Swaps in a minibinder against a SKP1-like protein

The target is a SKP1-like protein from Mesangiospermae.

Target sequence: MAASSSSSSKSTSGKIVKLKSSDNKTFEVEVAAAVQCGTLNNMIEEGYGNDAIPLPNMDGKTLGMVLEWCKKHVNEKVSKDELSRFEDEFMEVDQADLYDLLMAANYLVIPGLLDRVFKRFADMIQGKQPEEIRQIFNIKNDFSPEEEEELRKNNAWKFV

Starting binder sequence: GKANLQQAVLDEDGNVLVIMSTEIDVDDDDYDDYDIFVWRVESSSGKIYYVYMILTKNDDDDEDAVLSDEQLKESAQKAVKLLKQ

Modelled complex:
């Protein structure tokens, strides 16, 4: 009993993990939610769960949103219908947030979140003509005819 | 429903370049097989993203273009460079 003062390796799993955002905000999250992120699962399995895990490319706002997603998806008391409504509501964010979520899902390896972000982009485009798509994404650049020709030349050789 | 992430890479200045493809239905019979949009976005976190989006005509013939990842990356990086001019 007294000789077991050295902790077992299991103390880092099944518990709380600390995450530190790029703007130095600390989040405490259950390991069950954190392992929804493939990147965090790998780090925790390698034994990095005792210290705060720095996430230098992600601010606290974005990390908070990601963790909310992960917590909802590990909750066994949430029905499939309730989860679907949560996901729809989660995507009701400004376009600017969608890019941060996309890169967070890509970086942390959260396939479900990544798929939902791309479904959101696809929904914005569905049924739209190219001119309407420019308006939706606020695309203001106008290439000259020479510039448009150069872009098309660079892609013409790719069709097989 | 065919918007897909093709790649996320860095441009020459270290900004994130998001490369996407999607299929659209167009009314104009003279529309080319694809169109390209390239634009700059400042996210809520203040990060700068460049987005390169290929819009392909939804066509019954299914002789789909096949673009290698390297060719697509090169095309997108050239388009972003042109946009920054």

Nothing here is measured; every structure and every effect on binding is a computed prediction.

1. Problem: With the starting binder as the baseline, what do the swaps I36D, A65D and Q71E do to predicted affinity? Solution: They lower it sharply. In the baseline, strand residue I36 grazes target L151 and N155, loop residue A65 brushes the target's tail, and helix residue Q71 rests against target K158. The candidate cannot be placed reliably. Three added negative charges may be too many here, but no single swap can be blamed.

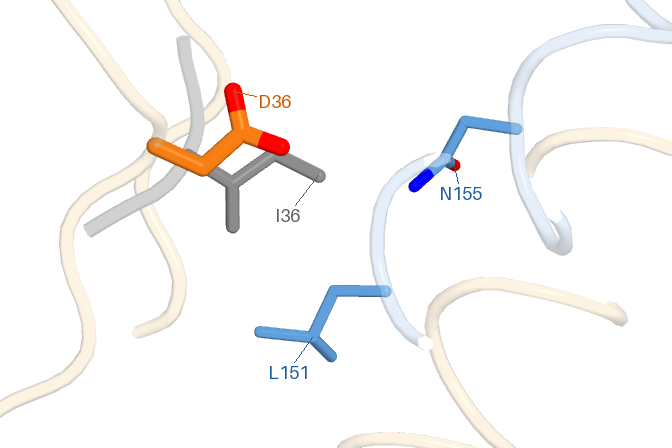
I36D is overlaid on the baseline pose, with the old side chain in gray, the new one in orange, and target L151 and N155 in blue. Here and below, any dashes link polar atoms that lie close in one sampled model; the text goes by what most predictions agree on, which may be fewer bonds.

2. Problem: Is the binder improved by Y34D, F37M and S43F, all in its third strand? Solution: It appears not; predicted binding worsens greatly. Y34 lies against target N155 and F159, F37 sits among target P130, I133, R134 and I139, and S43 hydrogen-bonds to target D100. The candidate has no dependable pose, plausibly because it gives up two packed rings and a hydrogen-bonding hydroxyl at once.

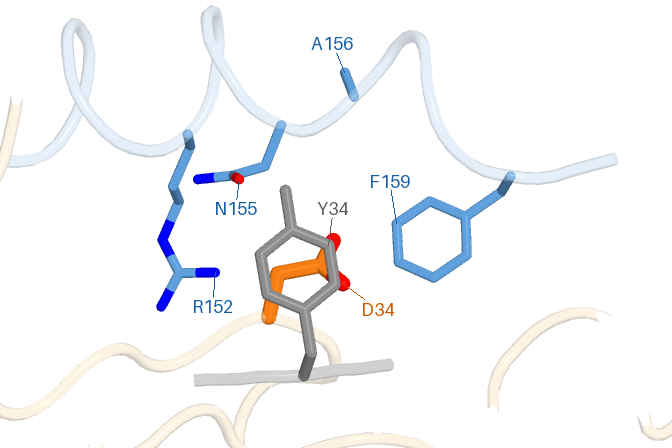
Y34D is overlaid on the baseline pose beside target R152, N155 and F159.

3. Problem: If the candidate with M20L, D25E and L82K were made, would it be expected to lose grip on the target? Solution: Yes, its modelled grip loosens drastically. In the second strand, M20 touches target F121 and the D25 backbone bonds to target Q129, while helix residue L82 meets target F143, E147 and L151. Lysine brings charge to a largely oily patch, but without a trustworthy pose the cause stays open.

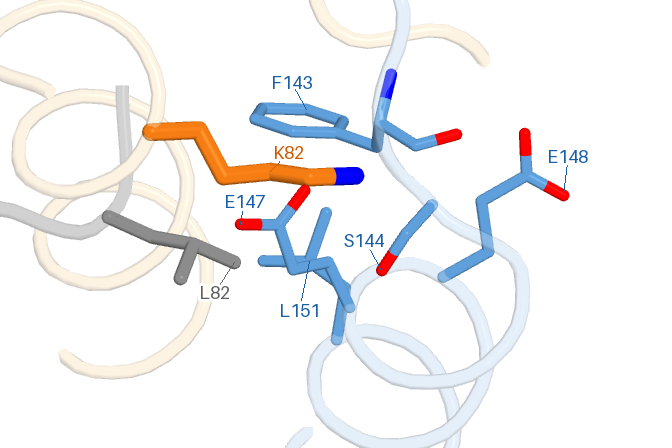
L82K is overlaid on the baseline pose near target F143, E147 and L151.

4. Problem: The budget covers only candidates predicted to bind better. Does V18D with E at position 66 (V66E) qualify? Solution: It qualifies; predicted binding goes up. Strand residue V18 leans on target L102, whereas D18 hydrogen-bonds to target N106, whose amide suits a carboxylate. Loop position 66, previously without a steady partner, gains a backbone bond to target K158. Binder L5 and L17 also gain packing as V16, T22 and I24 lose some, so the benefit may be distributed. Both swaps enter the baseline.

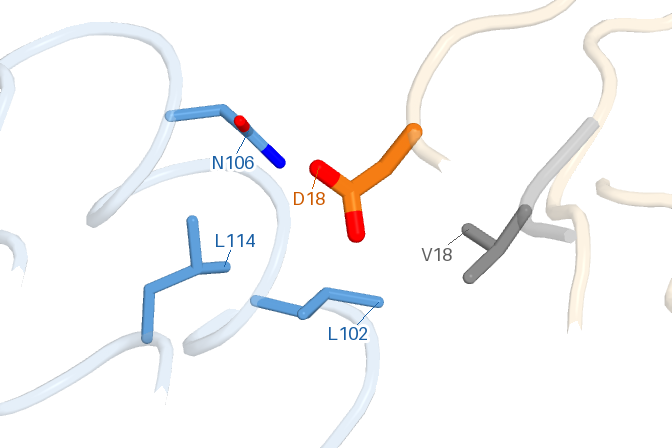
V18D appears near target L102, N106 and L114, with the old binder overlaid on the new pose.

5. Problem: What do F37Y, W39D and S44A do to predicted affinity? Solution: They lower it steeply. In the third strand, Y37 keeps target I133 and R134 but loses P130 and I139, and D39 gives up tryptophan's packing against target F137 and I139. In the nearby loop, A44 loses serine's hydrogen bonds to target A96, D97 and D100. The binder shifts, probably because a nonpolar anchor and a polar one weaken together.

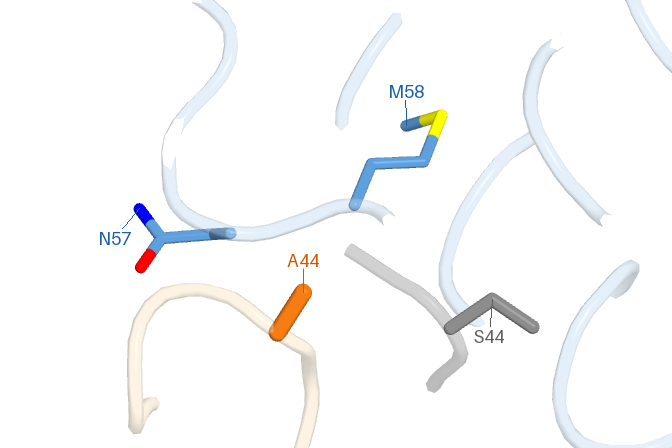
S44A appears with target N57 and M58, with the old binder overlaid on the new pose.

6. Problem: Is the binder improved by I36D, E66V and L82K? Solution: It appears not; predicted binding hardly changes. Position 36 lets go of target L151, position 66 of target K158, and position 82 of the patch around target F143. The pose shifts, and binder Q7, V9 and L17 make new contacts with target F118, L102 and N106, respectively, which may offset the losses. The baseline stays as it is.

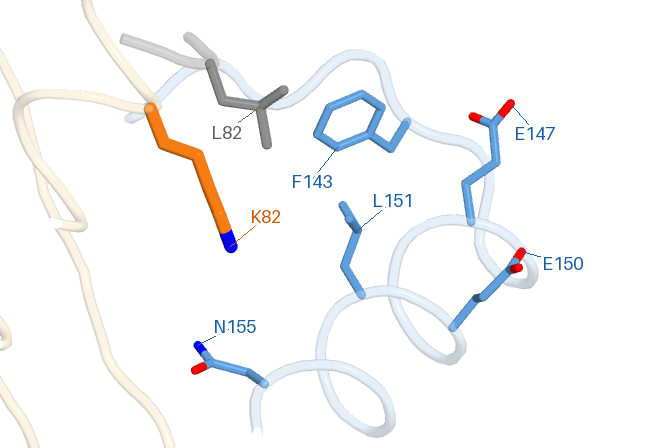
L82K is shown with target F143, E147, E150 and L151.

7. Problem: Would a candidate with V38L and Q71M be expected to lose grip? Solution: Yes, its predicted grip loosens. Strand position 38 touches target F143 with either side chain, but in the helix M71 only skims target W157, where Q71 sits snugly. Binder D18 and K78 also lose packing against target N106 and N154, respectively. A less settled helix could be responsible, though neither swap is tested alone.

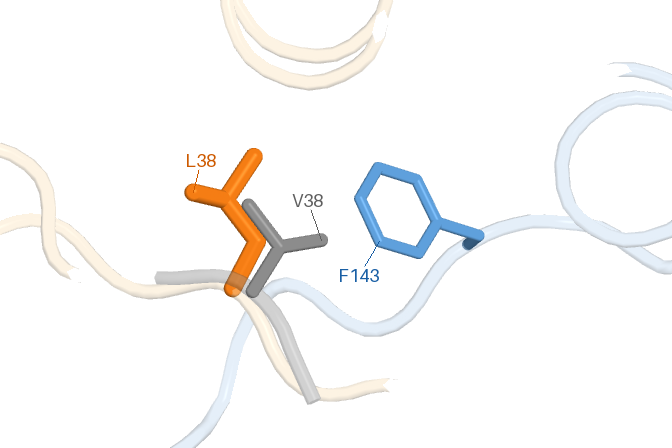
V38L is shown beside target F143.

8. Problem: On a budget reserved for predicted improvements, do I24W and A65E qualify? Solution: They don't; computed binding goes down. In the second strand, W24 presses against target I125 and Q126, which I24 only grazes. However, loop residue E65 loses alanine's backbone bond to target K158, binder D18 loses its bond to target N106, and binder M53 leaves target I125. The larger ring's contacts apparently fail to repay these losses.

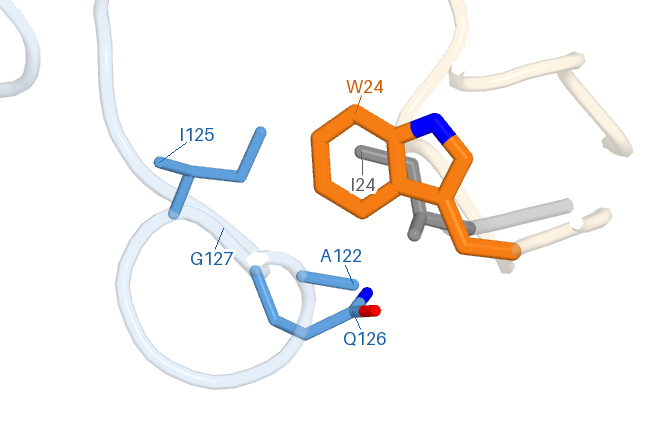
I24W is shown with target A122, I125 and Q126.

9. Problem: What do L5R, D18G and D25G do to modelled affinity? Solution: They reduce it greatly. First-strand L5 nestles against target F118, A122 and I125, while R5 meets target F121 and I125 in a shifted pose. G18 loses target N106, and G25 retains only a backbone bond to target Q126. Charge on a nonpolar surface and two flexible glycines in one strand are both plausible costs.

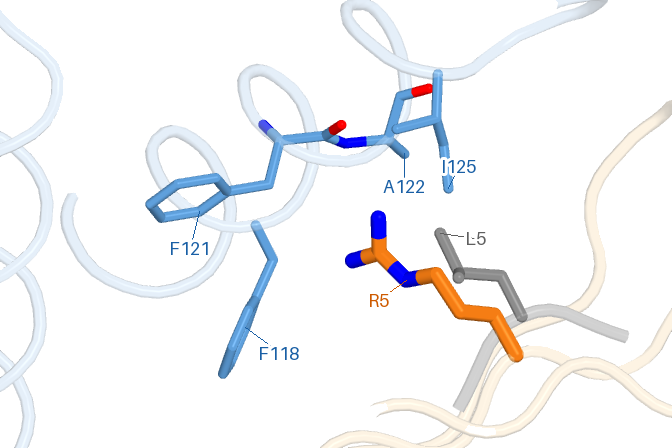
L5R is shown among target F118, F121, A122 and I125.

10. Problem: Is the binder improved by W39H and M53Y? Solution: It appears not; modelled binding worsens. Both strand positions keep their partners: H39 still meets target F137 and I139, and Y53 holds target I125 while adding F137. The contacts do not explain the decline, although histidine offers this oily patch a smaller, more polar ring than tryptophan does.

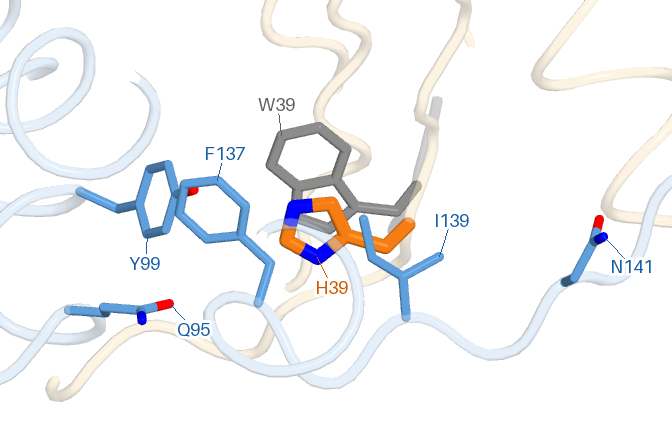
W39H is shown with target Y99, F137 and I139.

11. Problem: If the candidate with Q7M, E66V and S75N were made, would it be expected to lose grip? Solution: No, its predicted grip tightens. First-strand position 7 moves from target F118 to F121, an aromatic partner that suits methionine. V66 drops the backbone bond to target K158, and helix residue N75 loses serine's hydrogen bond to target N155. Binder V9 now reaches target L102, and binder D18 reaches target L114 and F118. Better packing may outweigh the lost bonds, but the credit cannot be divided. All three swaps join the baseline.

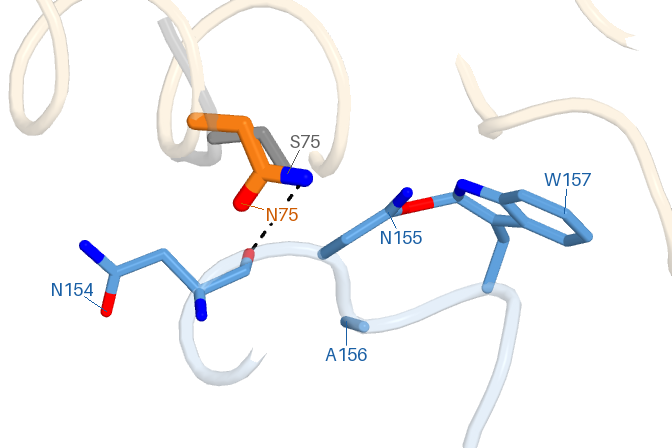
S75N is shown near target N154, N155 and W157.

12. Problem: With funds only for better predicted binders, do V9Y, S45R and N75R qualify? Solution: They don't; predicted binding falls. Strand residue Y9 keeps target L102 and adds M103 and Y99. Loop residue R45 trades hydrogen bonds to target D100 for salt bridges with target D59 and D100, and R75 bonds to the backbone of target N154. Yet binder S44 loses target A96, and binder I24 loses target Q126. The bulkier side chains may be displacing their neighbors.

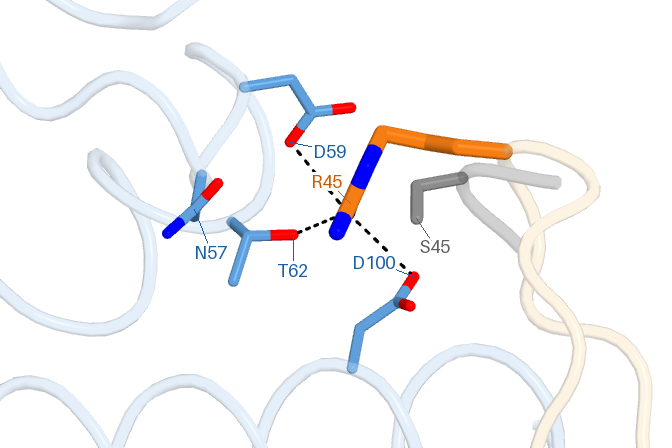
S45R is shown with target D59, T62 and D100.

13. Problem: What do V41L and A79Y do to predicted affinity? Solution: They lower it severely. Strand residue L41 keeps valine's contact with target Y99 and adds M103. Helix residue Y79 lies against target F143 and L151, where alanine scarcely reaches the latter. Meanwhile binder S43 and S44 lose hydrogen bonds to target D100 and A96, and binder Y31 loses packing with target K128. Extra bulk may disturb the fit elsewhere.

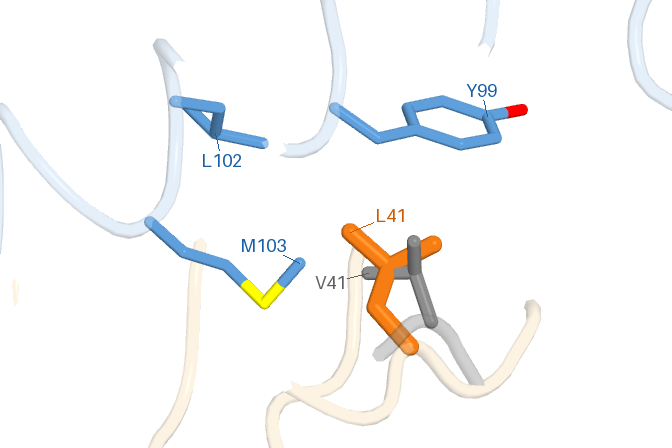
V41L appears near target Y99, L102 and M103, with the old binder overlaid on the new pose.

14. Problem: Is the binder improved by M7L and F37L? Solution: It appears not; computed binding is far weaker. L7 loses methionine's contact with target F121 and merely brushes F118. L37 keeps target I133, R134 and I139 but loses P130, and binder D25 loses its bond to target Q126. Leucine is nonpolar too, so reach and shape probably matter at one or both sites.

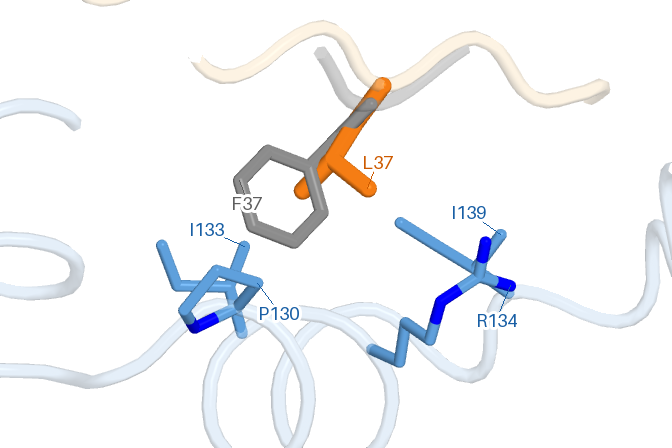
F37L is shown among target P130, I133, R134 and I139.

15. Problem: Would a candidate with A65G and N75S be expected to lose grip? Solution: Yes, its modelled grip loosens. Loop position 65 exchanges a faint contact with target W157 for one with K158, and helix position 75 only skims target N154 and N155 either way. Restoring serine does not restore its earlier hydrogen bond. These small differences leave the decline unexplained.

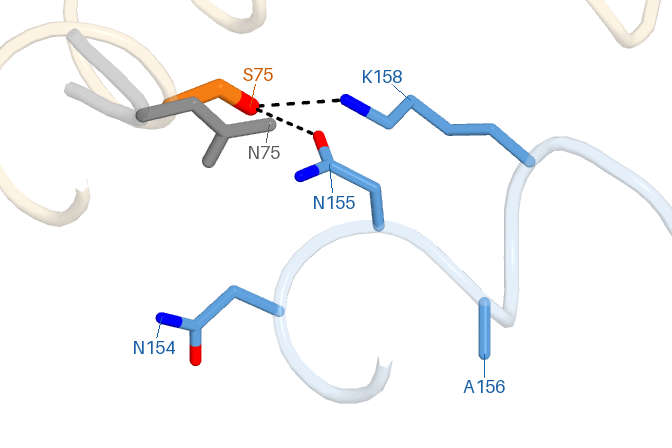
N75S is shown near target N154, N155 and K158.

16. Problem: If only predicted gains are worth paying for, do D25N, I36L and K47Q qualify? Solution: They don't; predicted binding is essentially flat. N25 keeps the backbone bonds to target Q126 and G127, and position 36 moves from target L151 to F143. Fourth-strand Q47 touches target N57 without lysine's hydrogen bond. New packing by binder M7 and V9 against target F118 may balance bonds lost at binder S43 and S44. The baseline is unchanged.

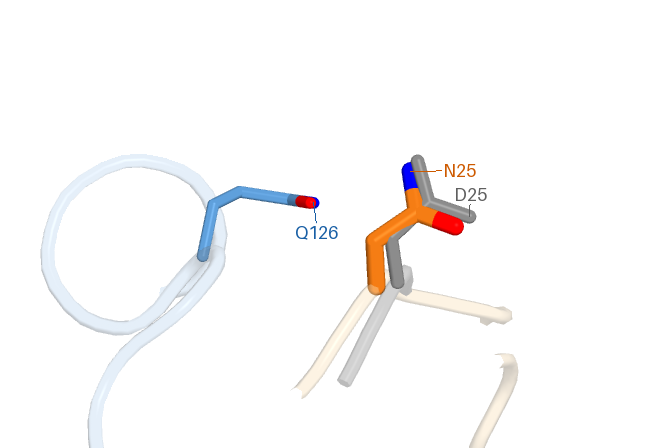
D25N is shown beside target Q126.

17. Problem: What do M20L and D25E do to predicted affinity? Solution: Nothing meaningful; it holds steady. L20 meets target F118 as methionine does, and E25 keeps the bonds to target Q126 and G127, which use its backbone. This might seem to implicate L82K in candidate 3, but the baseline differs, and candidate 6 tolerates that swap. Neither change is carried forward.

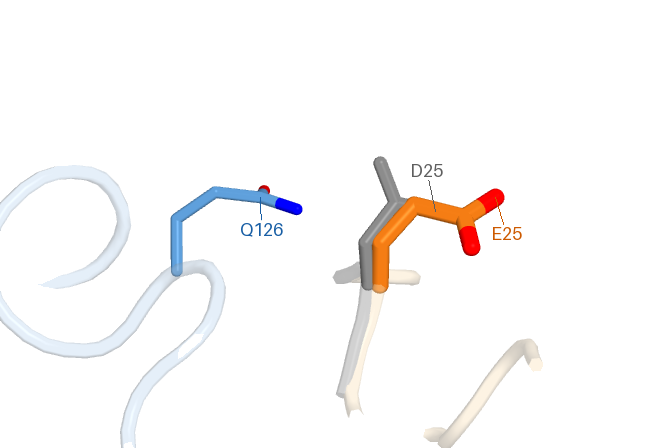
D25E is shown beside target Q126.

The best design overall is candidate 11, which is predicted to bind far better than the start and has a confidently modelled interface. It carries Q7M, V18D and S75N, with position 66 back to valine.

Final binder sequence: GKANLQMAVLDEDGNVLDIMSTEIDVDDDDYDDYDIFVWRVESSSGKIYYVYMILTKNDDDDEDAVLSDEQLKENAQKAVKLLKQ

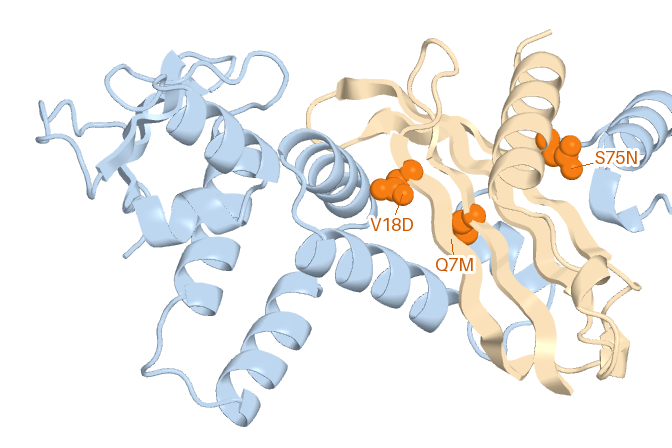
The whole final complex shows the target in pale blue, the binder in pale orange, and the side chains that differ from the start as orange spheres.

The predictions favor a binder whose strands cover the target's nonpolar surface with closely fitted side chains. Binder L5, M7 and V9 meet target A122 and I125, F121, and L102, respectively, while methionine or leucine at binder position 20 meets target F118. Aspartate is favored at binder position 18, though its early hydrogen bond gives way to packing. The rings of binder F37 and W39 cover the target's patch from P130 to I139, and binder V41, Y49 and V51 gather around target Y99. Binder L82 and L83 cover target F143, although a shifted pose can do without the L82 contact.

Among polar contacts, the predictions favor small serines at binder positions 43 to 45, bonding to target A96, D97 and D100. Binder position 25 holds target Q126 and G127 through its backbone and appears to accept aspartate, asparagine or glutamate.

The predictions disfavor candidates that replace binder F37 or W39, put charge at position 5, place glycines in the second strand, or enlarge positions 24, 41, 43, 45 or 79, even where that adds contacts. Because every swap comes with others, each of these preferences is an inference from combinations.